Student: What is the target?

Tutor: A periplasmic heavy metal sensor from Thiomicrospira, or possibly one domain of it. The site is a helical surface where leucines lie among charged and polar side chains.

Student: The target sequence is: MMTWQQIKAIPVVTALSLGLAATSVSTQVLAERNFVLATPVVVLMPHVMPNADLLELTPEQRQEARLIANQMNHEREDNEILTRSLRREMWELLSSSQAPDPDELQKLVKLISETEQARVAMSVECATRLRAVLNADQWDLLVELASDLQ

Our binder, a nanobody, starts as: QVQLVESGGGPVEAGGSLRLSCAASGRTFRAVQQAWFRQAPGKEREFLSVLHWIPGSTSIADSVKGRFTMSRDPAKITVYLQMNGLKPEDTAVYYCAATGRSDSELSYDPDEYDDWGQGTQVTVSS

Backbone model:
């Protein structure tokens, strides 16, 4: 009896939750895509959870896929930040009124190239881990869903 | 030139925890690898951990593995050392160091590090 009236007496929290939910929805979408420079070379993961029922994913497979996706997105966001920082430093060296030191240019060229290597390696890592979670039939269907080769 | 600023040291009771921070500023390509070392009075600097920013590889010294962990924040160009289960023998000055070496091999020798912070004192009481 008292719990029923106490539950009803929180309409302000509901209104705040709706406002936060709208903000949270926008923030969640932006946070999951904060890596334009670090985008996957091979795009399979975004097709997993929207097709979880069609793929017949077990609860354990769904949990594992979410963990992989969250970690890979975090690593891509880190790589995006690093790449942008190195590109900014390259801009500062090349746009200076003084000719840049050739050794510093070569170091930045190498480091920027290494962020591209990391982007490719993350796609291999993601695909490898996802293949280990899915069975062969699930994998084949996922590839068909991702490739539009159907 | 890269500047390194350590923080988070201080006194702590045995069994306690501390989190050290090392913020790098300036030319970030000089801090491709950031490492933690420590030096107890009368002893040589001891390697604790290293992080290579690209691709994010880490290594932790066997002597502290399981108690100490390393993490990073790319937005602040900062590495952290989480120290748990602290013992009196962990009492030392903790140093952050950086090198611009970008090869895939992690740098364990203090002589491979070009830039050093001033150090932060960690004192673990019984």
């Amino acid at each position: 009896m008292m719990t029923w009236q106490q539950i009803k007496a929180i309409p302000v929290v509901t209104a705040l939750s709706l406002g936060l939910a709208a903000t949270s929805v926008s923030t969640q979408v932006l946070a999951e895509r904060n890596f334009v420079l670090a985008t996957p070379v091979v795009v399979l993961m975004p097709h997993v959870m929207p097709n979880a029922d069609l793929l017949e994913l077990t609860p354990e497979q769904r949990q594992e896929a979410r963990l992989i996706a969250n970690q890979m997105n975090h690593e891509r966001e880190d790589n995006e930040i690093l790449t942008r920082s190195l590109r900014r430093e390259m801009w500062e060296l090349l746009s200076s009124s003084q000719a840049p030191d050739p050794d510093e240019l070569q170091k930045l060229v190498k480091l920027i190239s290494e962020t591209e290597q990391a982007r490719v390696a993350m796609s291999v890592e993601c695909a490898t881990r996802l293949r280990a979670v899915l069975n062969a039939d699930q994998w084949d269907l996922l590839v068909e869903l991702a490739s539009d080769l159907q | 030139q890269v500047q390194l600023v350590e923080s988070g040291g201080g006194p702590v009771e045995a069994g306690g925890s501390l989190r050290l921070s090392c913020a790098a500023s300036g030319r970030t390509f000089r801090a491709v690898q950031q490492a933690w070392f420590r030096q107890a009075p009368g002893k040589e600097r001891e390697f604790l951990s290293v992080l290579h920013w690209i691709p994010g590889s880490t290594s932790i010294a066997d002597s502290v593995k399981g108690r100490f962990t390393m993490s990073r924040d790319p937005a602040k160009i900062t590495v952290y050392l989480q120290m748990n289960g602290l013992k009196p023998e962990d009492t030392a000055v903790y140093y952050c160091a950086a090198t611009g070496r970008s090869d895939s091999e992690l740098s364990y020798d203090p002589d491979e590090y070009d830039d050093w912070g001033q150090g932060t004192q960690v004192t673990v009481s019984s």

Tutor: Numbering runs sequentially along each chain, without an antibody scheme. Every structure and outcome we discuss is a computed prediction about the interface, not a measurement.

Student: What does F29->K + W53->L + I54->L do to the binder?

Tutor: It is predicted to weaken binding. CDR1 trades an aromatic ring for a positive charge, and CDR2 loses its large indole. Neither the start nor the variant has a reliable placement on the target, so contacts cannot explain this. The start remains the working design.

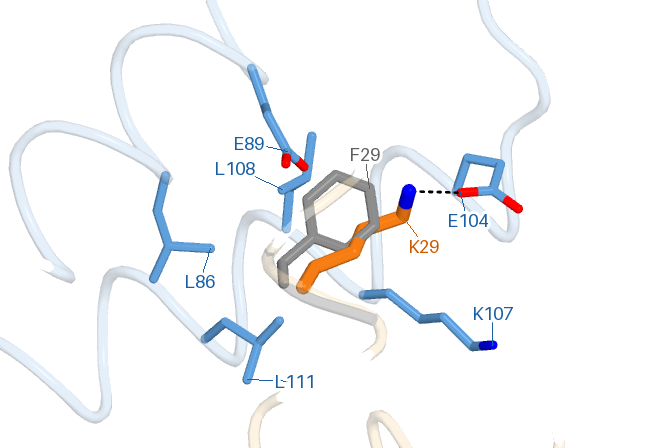
F29->K near target E89, E104 and L108, with the old binder overlaid on the new pose; in close-ups, old side chains are gray, new ones orange and target residues blue. Each close-up shows one of several predicted models, with close polar atoms joined by dashes; the text goes by what most predictions agree on, which may be fewer bonds.

Student: And R27->Y + I54->M?

Tutor: Predicted binding is about the same. An uncharged ring in CDR1 and a more flexible hydrophobic chain in CDR2 leave the placement uncertain, and neither is kept.

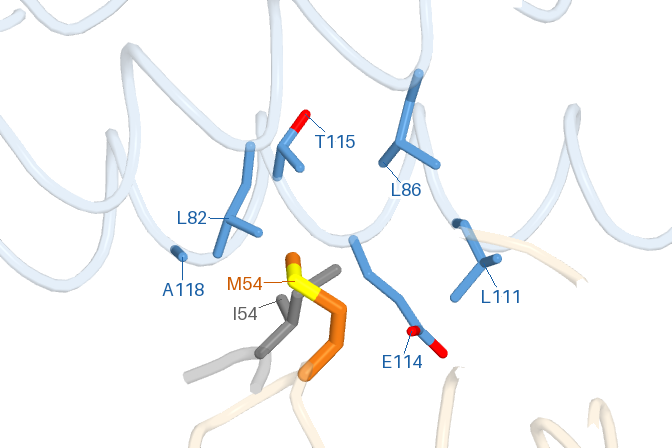
I54->M with target L82, L111 and T115.

Student: What about G26->I + I54->T?

Tutor: This variant is predicted to bind more weakly and is dropped. It replaces a flexible CDR1 glycine and makes position 54 more polar, but there are no trustworthy contacts to show which matters.

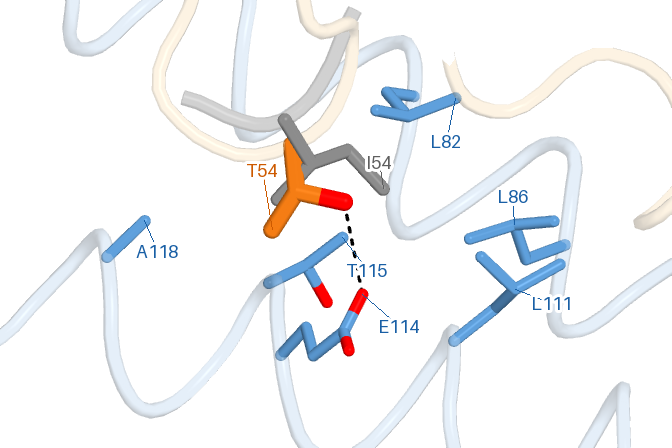
I54->T with target L82, E114 and T115.

Student: How does F29->Y + I54->V + S102->E fare?

Tutor: Predicted binding is essentially unchanged, although contacts can now be described. Binder Y29 lies against target E89, E104 and L108, hydrogen bonding to E104 and making a backbone hydrogen bond with E89. V54 meets target L82, E114 and T115, and E102 in CDR3 meets K110 and L111. The start is still the working design.

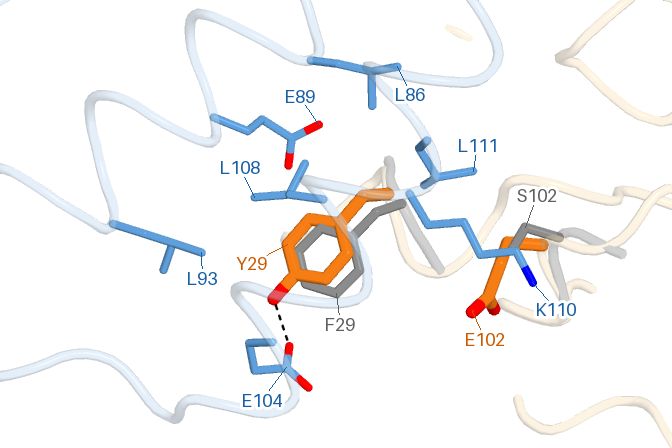
F29->Y + S102->E with target E89, E104, K110 and L111.

Student: What happens with T28->V + G56->S + S57->R?

Tutor: The modelled interface improves greatly, and this becomes the working design. Where the start had no dependable pose, binder V28 in CDR1 rests on target L86 and E89, with a backbone hydrogen bond to E89. Valine has threonine's shape with a methyl replacing the hydroxyl, which plausibly suits the leucine. S56 and R57 make no lasting contact, but they could influence CDR2's shape, so valine cannot take sole credit.

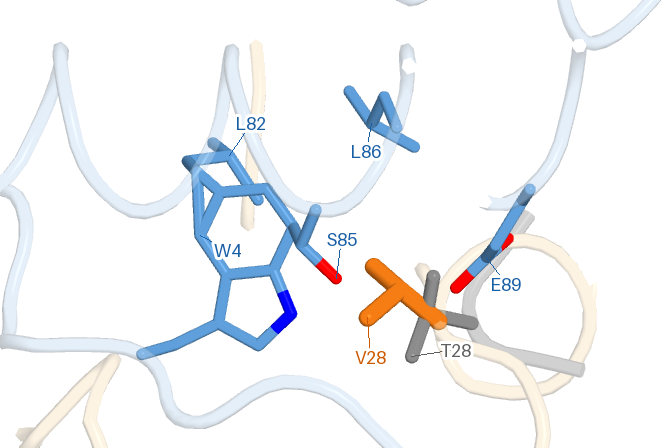
T28->V with target S85, L86 and E89.

Student: From there, what does V32->M + W53->M + G100->E do?

Tutor: Predicted binding is much weaker. Binder M32 keeps valine's contact with target L111 and adds L82, while M53 only grazes L82, as tryptophan did. In CDR3, E100 forms a salt bridge with target K107, replacing glycine's backbone hydrogen bond. The pose shifts and gains other contacts, but binder V28 leaves target L86, and I54 and P55 leave E114. Perhaps the larger side chains at 32 and 100 disturb the fit. We discard the set.

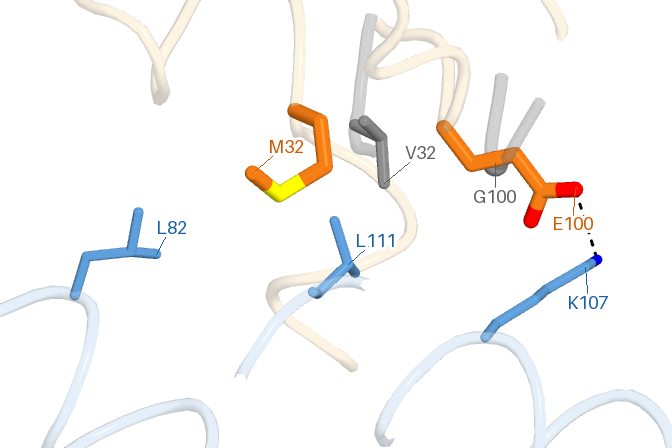
V32->M + G100->E with target L82, K107 and L111.

Student: And D103->G + S104->F in CDR3?

Tutor: The pair is predicted to weaken binding sharply and is not kept. Binder D103 only brushed target K110, and S104 had no regular partner, yet the variant cannot be placed reliably. Those sparse contacts do not explain the loss.

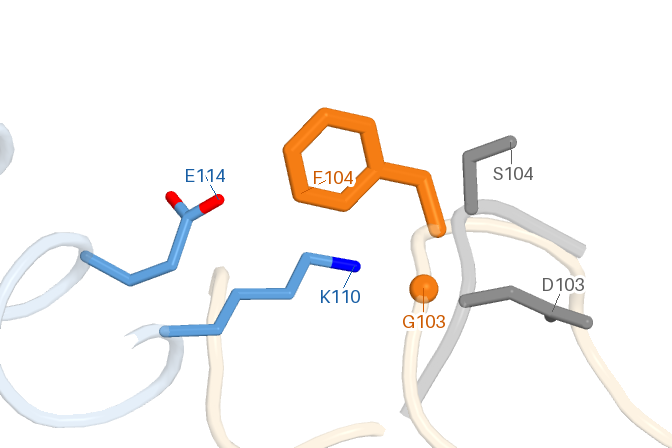
D103->G + S104->F overlaid on the earlier pose, with target K110 and E114.

Student: What about S104->F + E112->D?

Tutor: The modelled interface deteriorates badly, so the working design stays. The pose moves, but neither CDR3 position holds a target contact before or after. Any effect may be indirect, through the loop's shape.

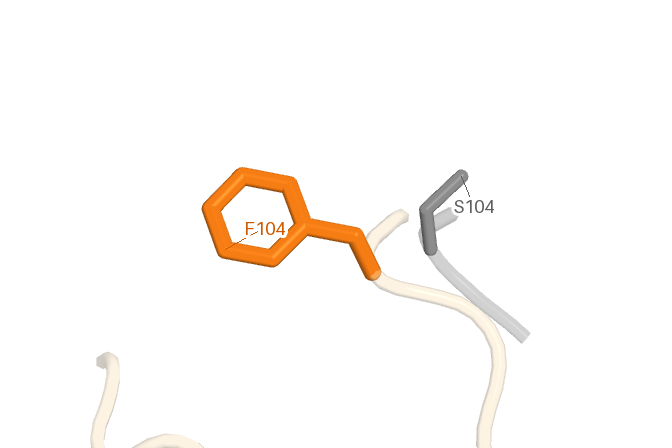
S104->F, with no target residue close enough to be drawn.

Student: How about F29->R + V32->H + R57->F?

Tutor: It is predicted to bind far more weakly, with no reliable pose, and is set aside. Binder F29 lay against target E104, K107 and L108, and V32 against L111, while R57 had no consistent contact. Polar replacements probably suit those leucines poorly.

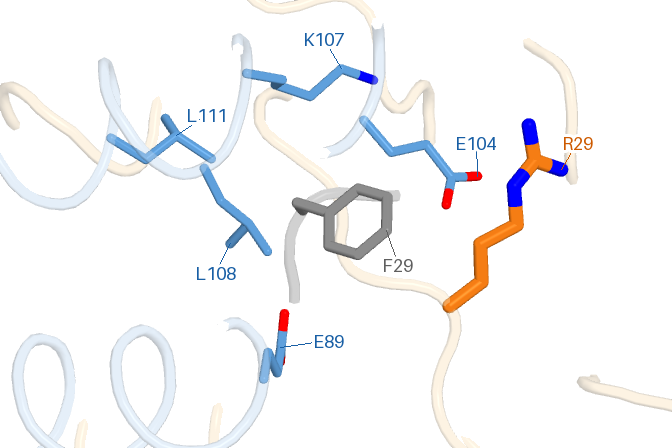
F29->R overlaid on the earlier pose, with target E104, K107 and L108.

Student: What comes of V28->E + S102->G + D103->S?

Tutor: Predicted binding is far weaker, and the placement becomes uncertain. Glutamate at binder 28 would bring a negative charge beside target L86 and the acidic E89, a likely mismatch. The CDR3 edits also alter S102, which had a backbone hydrogen bond with target K110, and D103, which grazed it. None is carried forward.

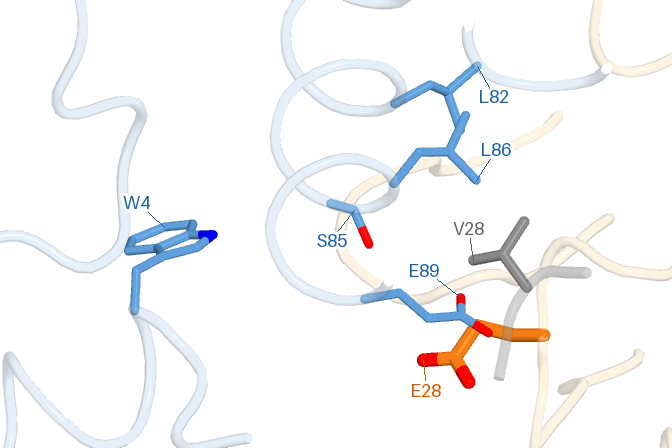
V28->E with target L82, L86 and E89.

Student: And P55->I + S56->E + R57->Y in CDR2?

Tutor: These are predicted to weaken binding greatly, leaving no dependable pose, and we drop them. Only P55 had a steady contact, with target E114. Losing proline's rigidity or making the loop more negative might matter, but the contacts cannot say.

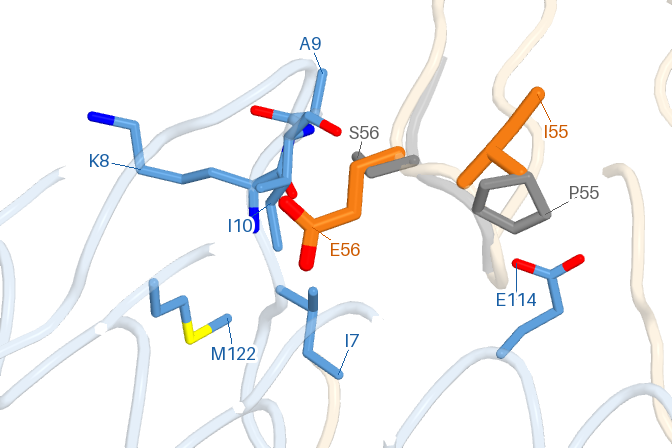
P55->I + S56->E overlaid on the earlier pose, with target residues including E114 and M122.

Student: What does R27->D + R30->D + D103->A give?

Tutor: A much weaker predicted interface, again with uncertain placement. Binder R27 rested on target E89, and R30 formed a salt bridge with E104. Aspartates there would face like charges, so repulsion is a reasonable inference, though D103's light touch on target K110 changes too. The working design stands.

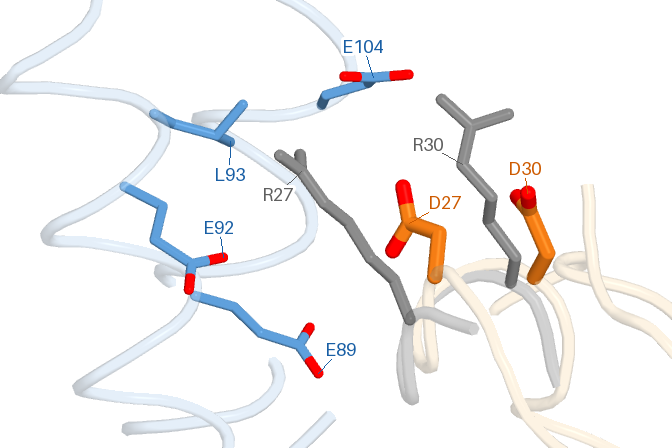
R27->D + R30->D overlaid on the earlier pose, with target E89, E92 and E104.

Student: What about V28->S + S102->Y?

Tutor: The modelled interface deteriorates severely, and both are discarded. In a shifted pose, binder S28 retains the backbone bond with target E89 and hydrogen bonds to S85 and E89, but gives up valine's packing on L86. Y102 lies on target K110 and L111 in place of serine's backbone bond with K110. The new contacts apparently do not compensate for the old.

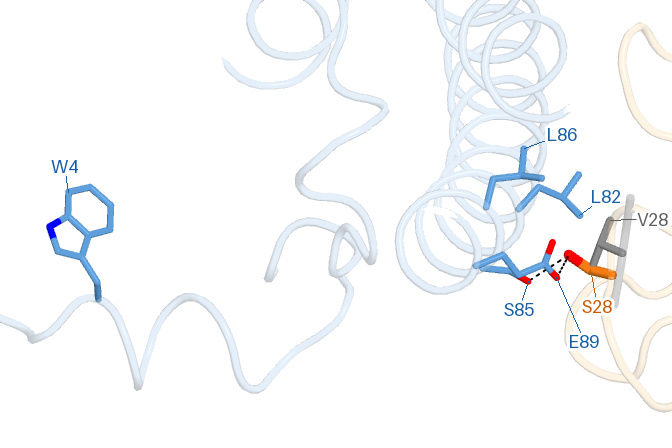
V28->S with target S85, L86 and E89.

Student: And R27->Q + V28->I + P55->Y?

Tutor: This is predicted to bind much more weakly and has no trustworthy pose, so it is not kept. Binder 27 loses its charge beside target E89, 28 grows beside L86, and 55 becomes bulky beside E114. Isoleucine preserves hydrophobicity, so either size matters at 28 or the other edits are responsible.

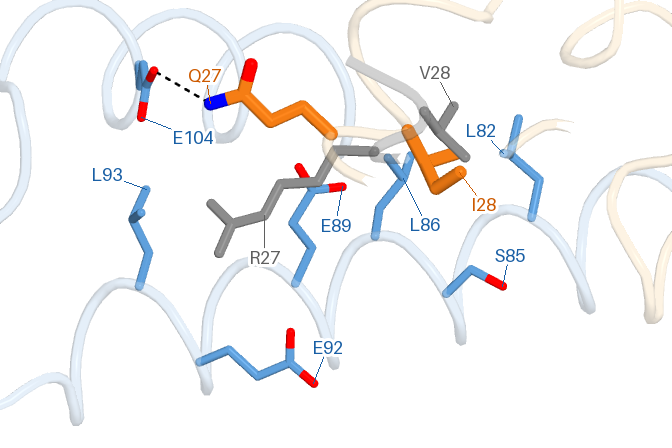
V28->I + R27->Q with target L86, E89 and E92.

Student: How does F29->M + P55->N + S104->F turn out?

Tutor: It is predicted to strengthen binding and becomes the working design. Binder M29 keeps phenylalanine's contacts with target E104, K107 and L108, adding packing and a backbone hydrogen bond at E89. N55 grazes target M122, whereas proline rested on E114. F104 lies against target E114 and Q117, where serine made no steady contact.

The pose also shifts. Binder R27 exchanges target E89 for a salt bridge with E104, V28 moves its packing from L86 and E89 to S85, and W53 meets D78. Since S104->F also appeared in two sets with much weaker predicted binding, its value may depend on its companions.

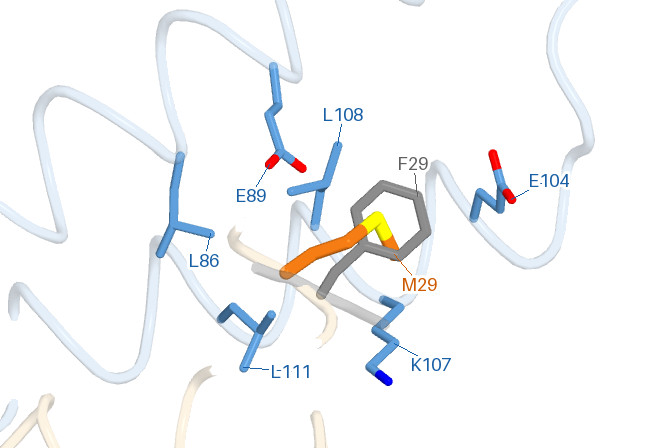
F29->M with target E89, E104, K107 and L108.

Student: What does R30->F + D103->G do on that background?

Tutor: The variant is predicted to bind more tightly and is the new working design. Binder R30 no longer had a steady partner, and F30 just brushes target E104 and K107. D103 formed a salt bridge with target K110 but sat near the like-charged E114, whereas G103 makes a backbone hydrogen bond with E114. Binder V28 and W53 gain packing on target L82, while M29 loses its packing on E89 and S102 its hydrogen bond to E114.

Relieving repulsion may help, though neither edit is isolated. G103 and F104 together fared poorly in the earlier background, so the surrounding residues seem to matter.

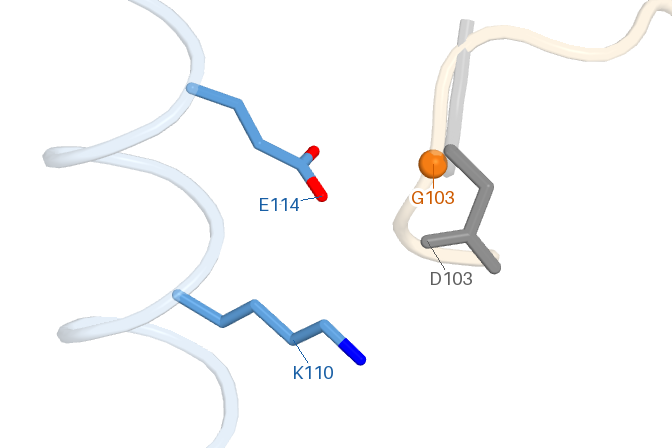
D103->G with target K110 and E114.

Student: And M29->F + G103->P + F104->L?

Tutor: Predicted binding is drastically weaker, the pose becomes unreliable, and we keep the working design. Binder 29 regains a rigid ring where methionine fitted against target E104, K107 and L108. Proline restricts the backbone and lacks an amide hydrogen, which could disrupt the bond from 103 to target E114. Leucine also offers less surface than F104 laid on target E114, Q117 and A118.

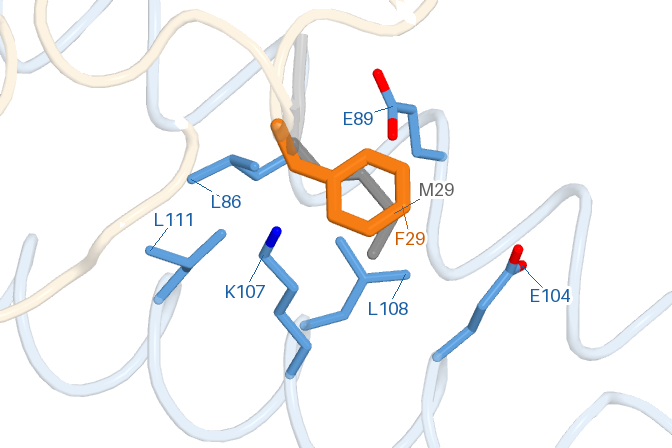
M29->F with target E89, E104, K107 and L108.

Student: What about R27->L + F30->Y + S102->L?

Tutor: Predicted binding hardly changes, so these are not adopted. Binder L27 packs on target E89 as arginine now does, but loses the salt bridge with E104. Y30 turns a light touch into a hydrogen bond with E104, and L102 extends serine's contact with target K110 to L111. Gains and losses may cancel.

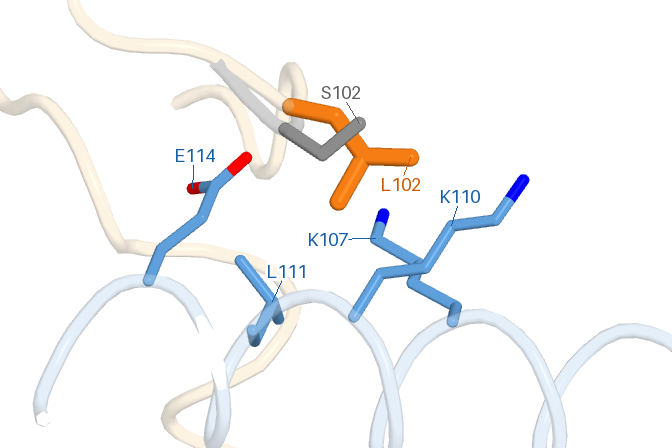
S102->L with target K110 and L111.

Student: Which design is best overall?

Tutor: The one carrying T28->V + F29->M + R30->F + P55->N + G56->S + S57->R + D103->G + S104->F. It is predicted to bind far more tightly than the start, with moderate confidence in its interface.

Its sequence is: QVQLVESGGGPVEAGGSLRLSCAASGRVMFAVQQAWFRQAPGKEREFLSVLHWINSRTSIADSVKGRFTMSRDPAKITVYLQMNGLKPEDTAVYYCAATGRSGFELSYDPDEYDDWGQGTQVTVSS

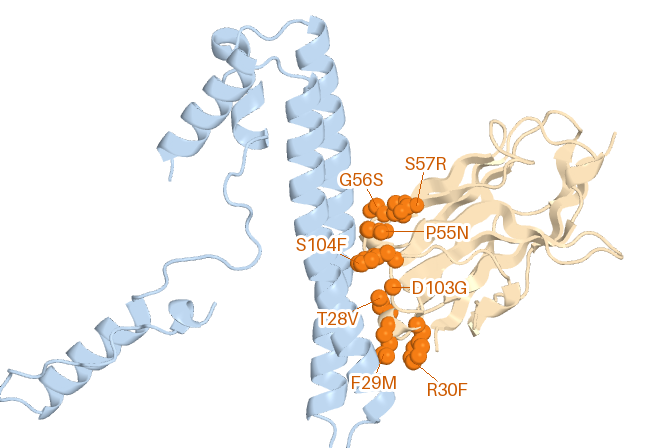
The whole final complex, with the target pale blue, the binder pale orange and side chains that differ from the start as orange spheres.

Student: So what does this target want from a binder?

Tutor: The predictions favor hydrophobic side chains on its leucines, with polar contacts around them. In CDR1, that means compact valines at binder 28 and 32, on target L82 and L111, and a flexible methionine at 29, on L108. Backbone hydrogen bonds at 28 and 29 engage target E89. R27 pairs with target E104, though an uncharged replacement is tolerated alongside other edits.

In CDR2, bulky W53 and hydrophobic I54 cover target L82, with I54 also reaching E114 and T115, while small, polar S56 hydrogen bonds to D78. The framework adds a salt bridge from R72 to target D78, and P74 rests on D78 and I81. In CDR3, the favored pattern is glycine at 100 and 103, making backbone bonds with target K107 and E114, and an aromatic ring at 104 over E114, Q117 and A118.

The predictions argue against acidic residues facing target E89, E104 or E114, polar replacements at binder 28, 29 and 32, and proline at 103. Every edit came in a group, so these preferences are inferences, and the same substitution can fare differently with different neighbors.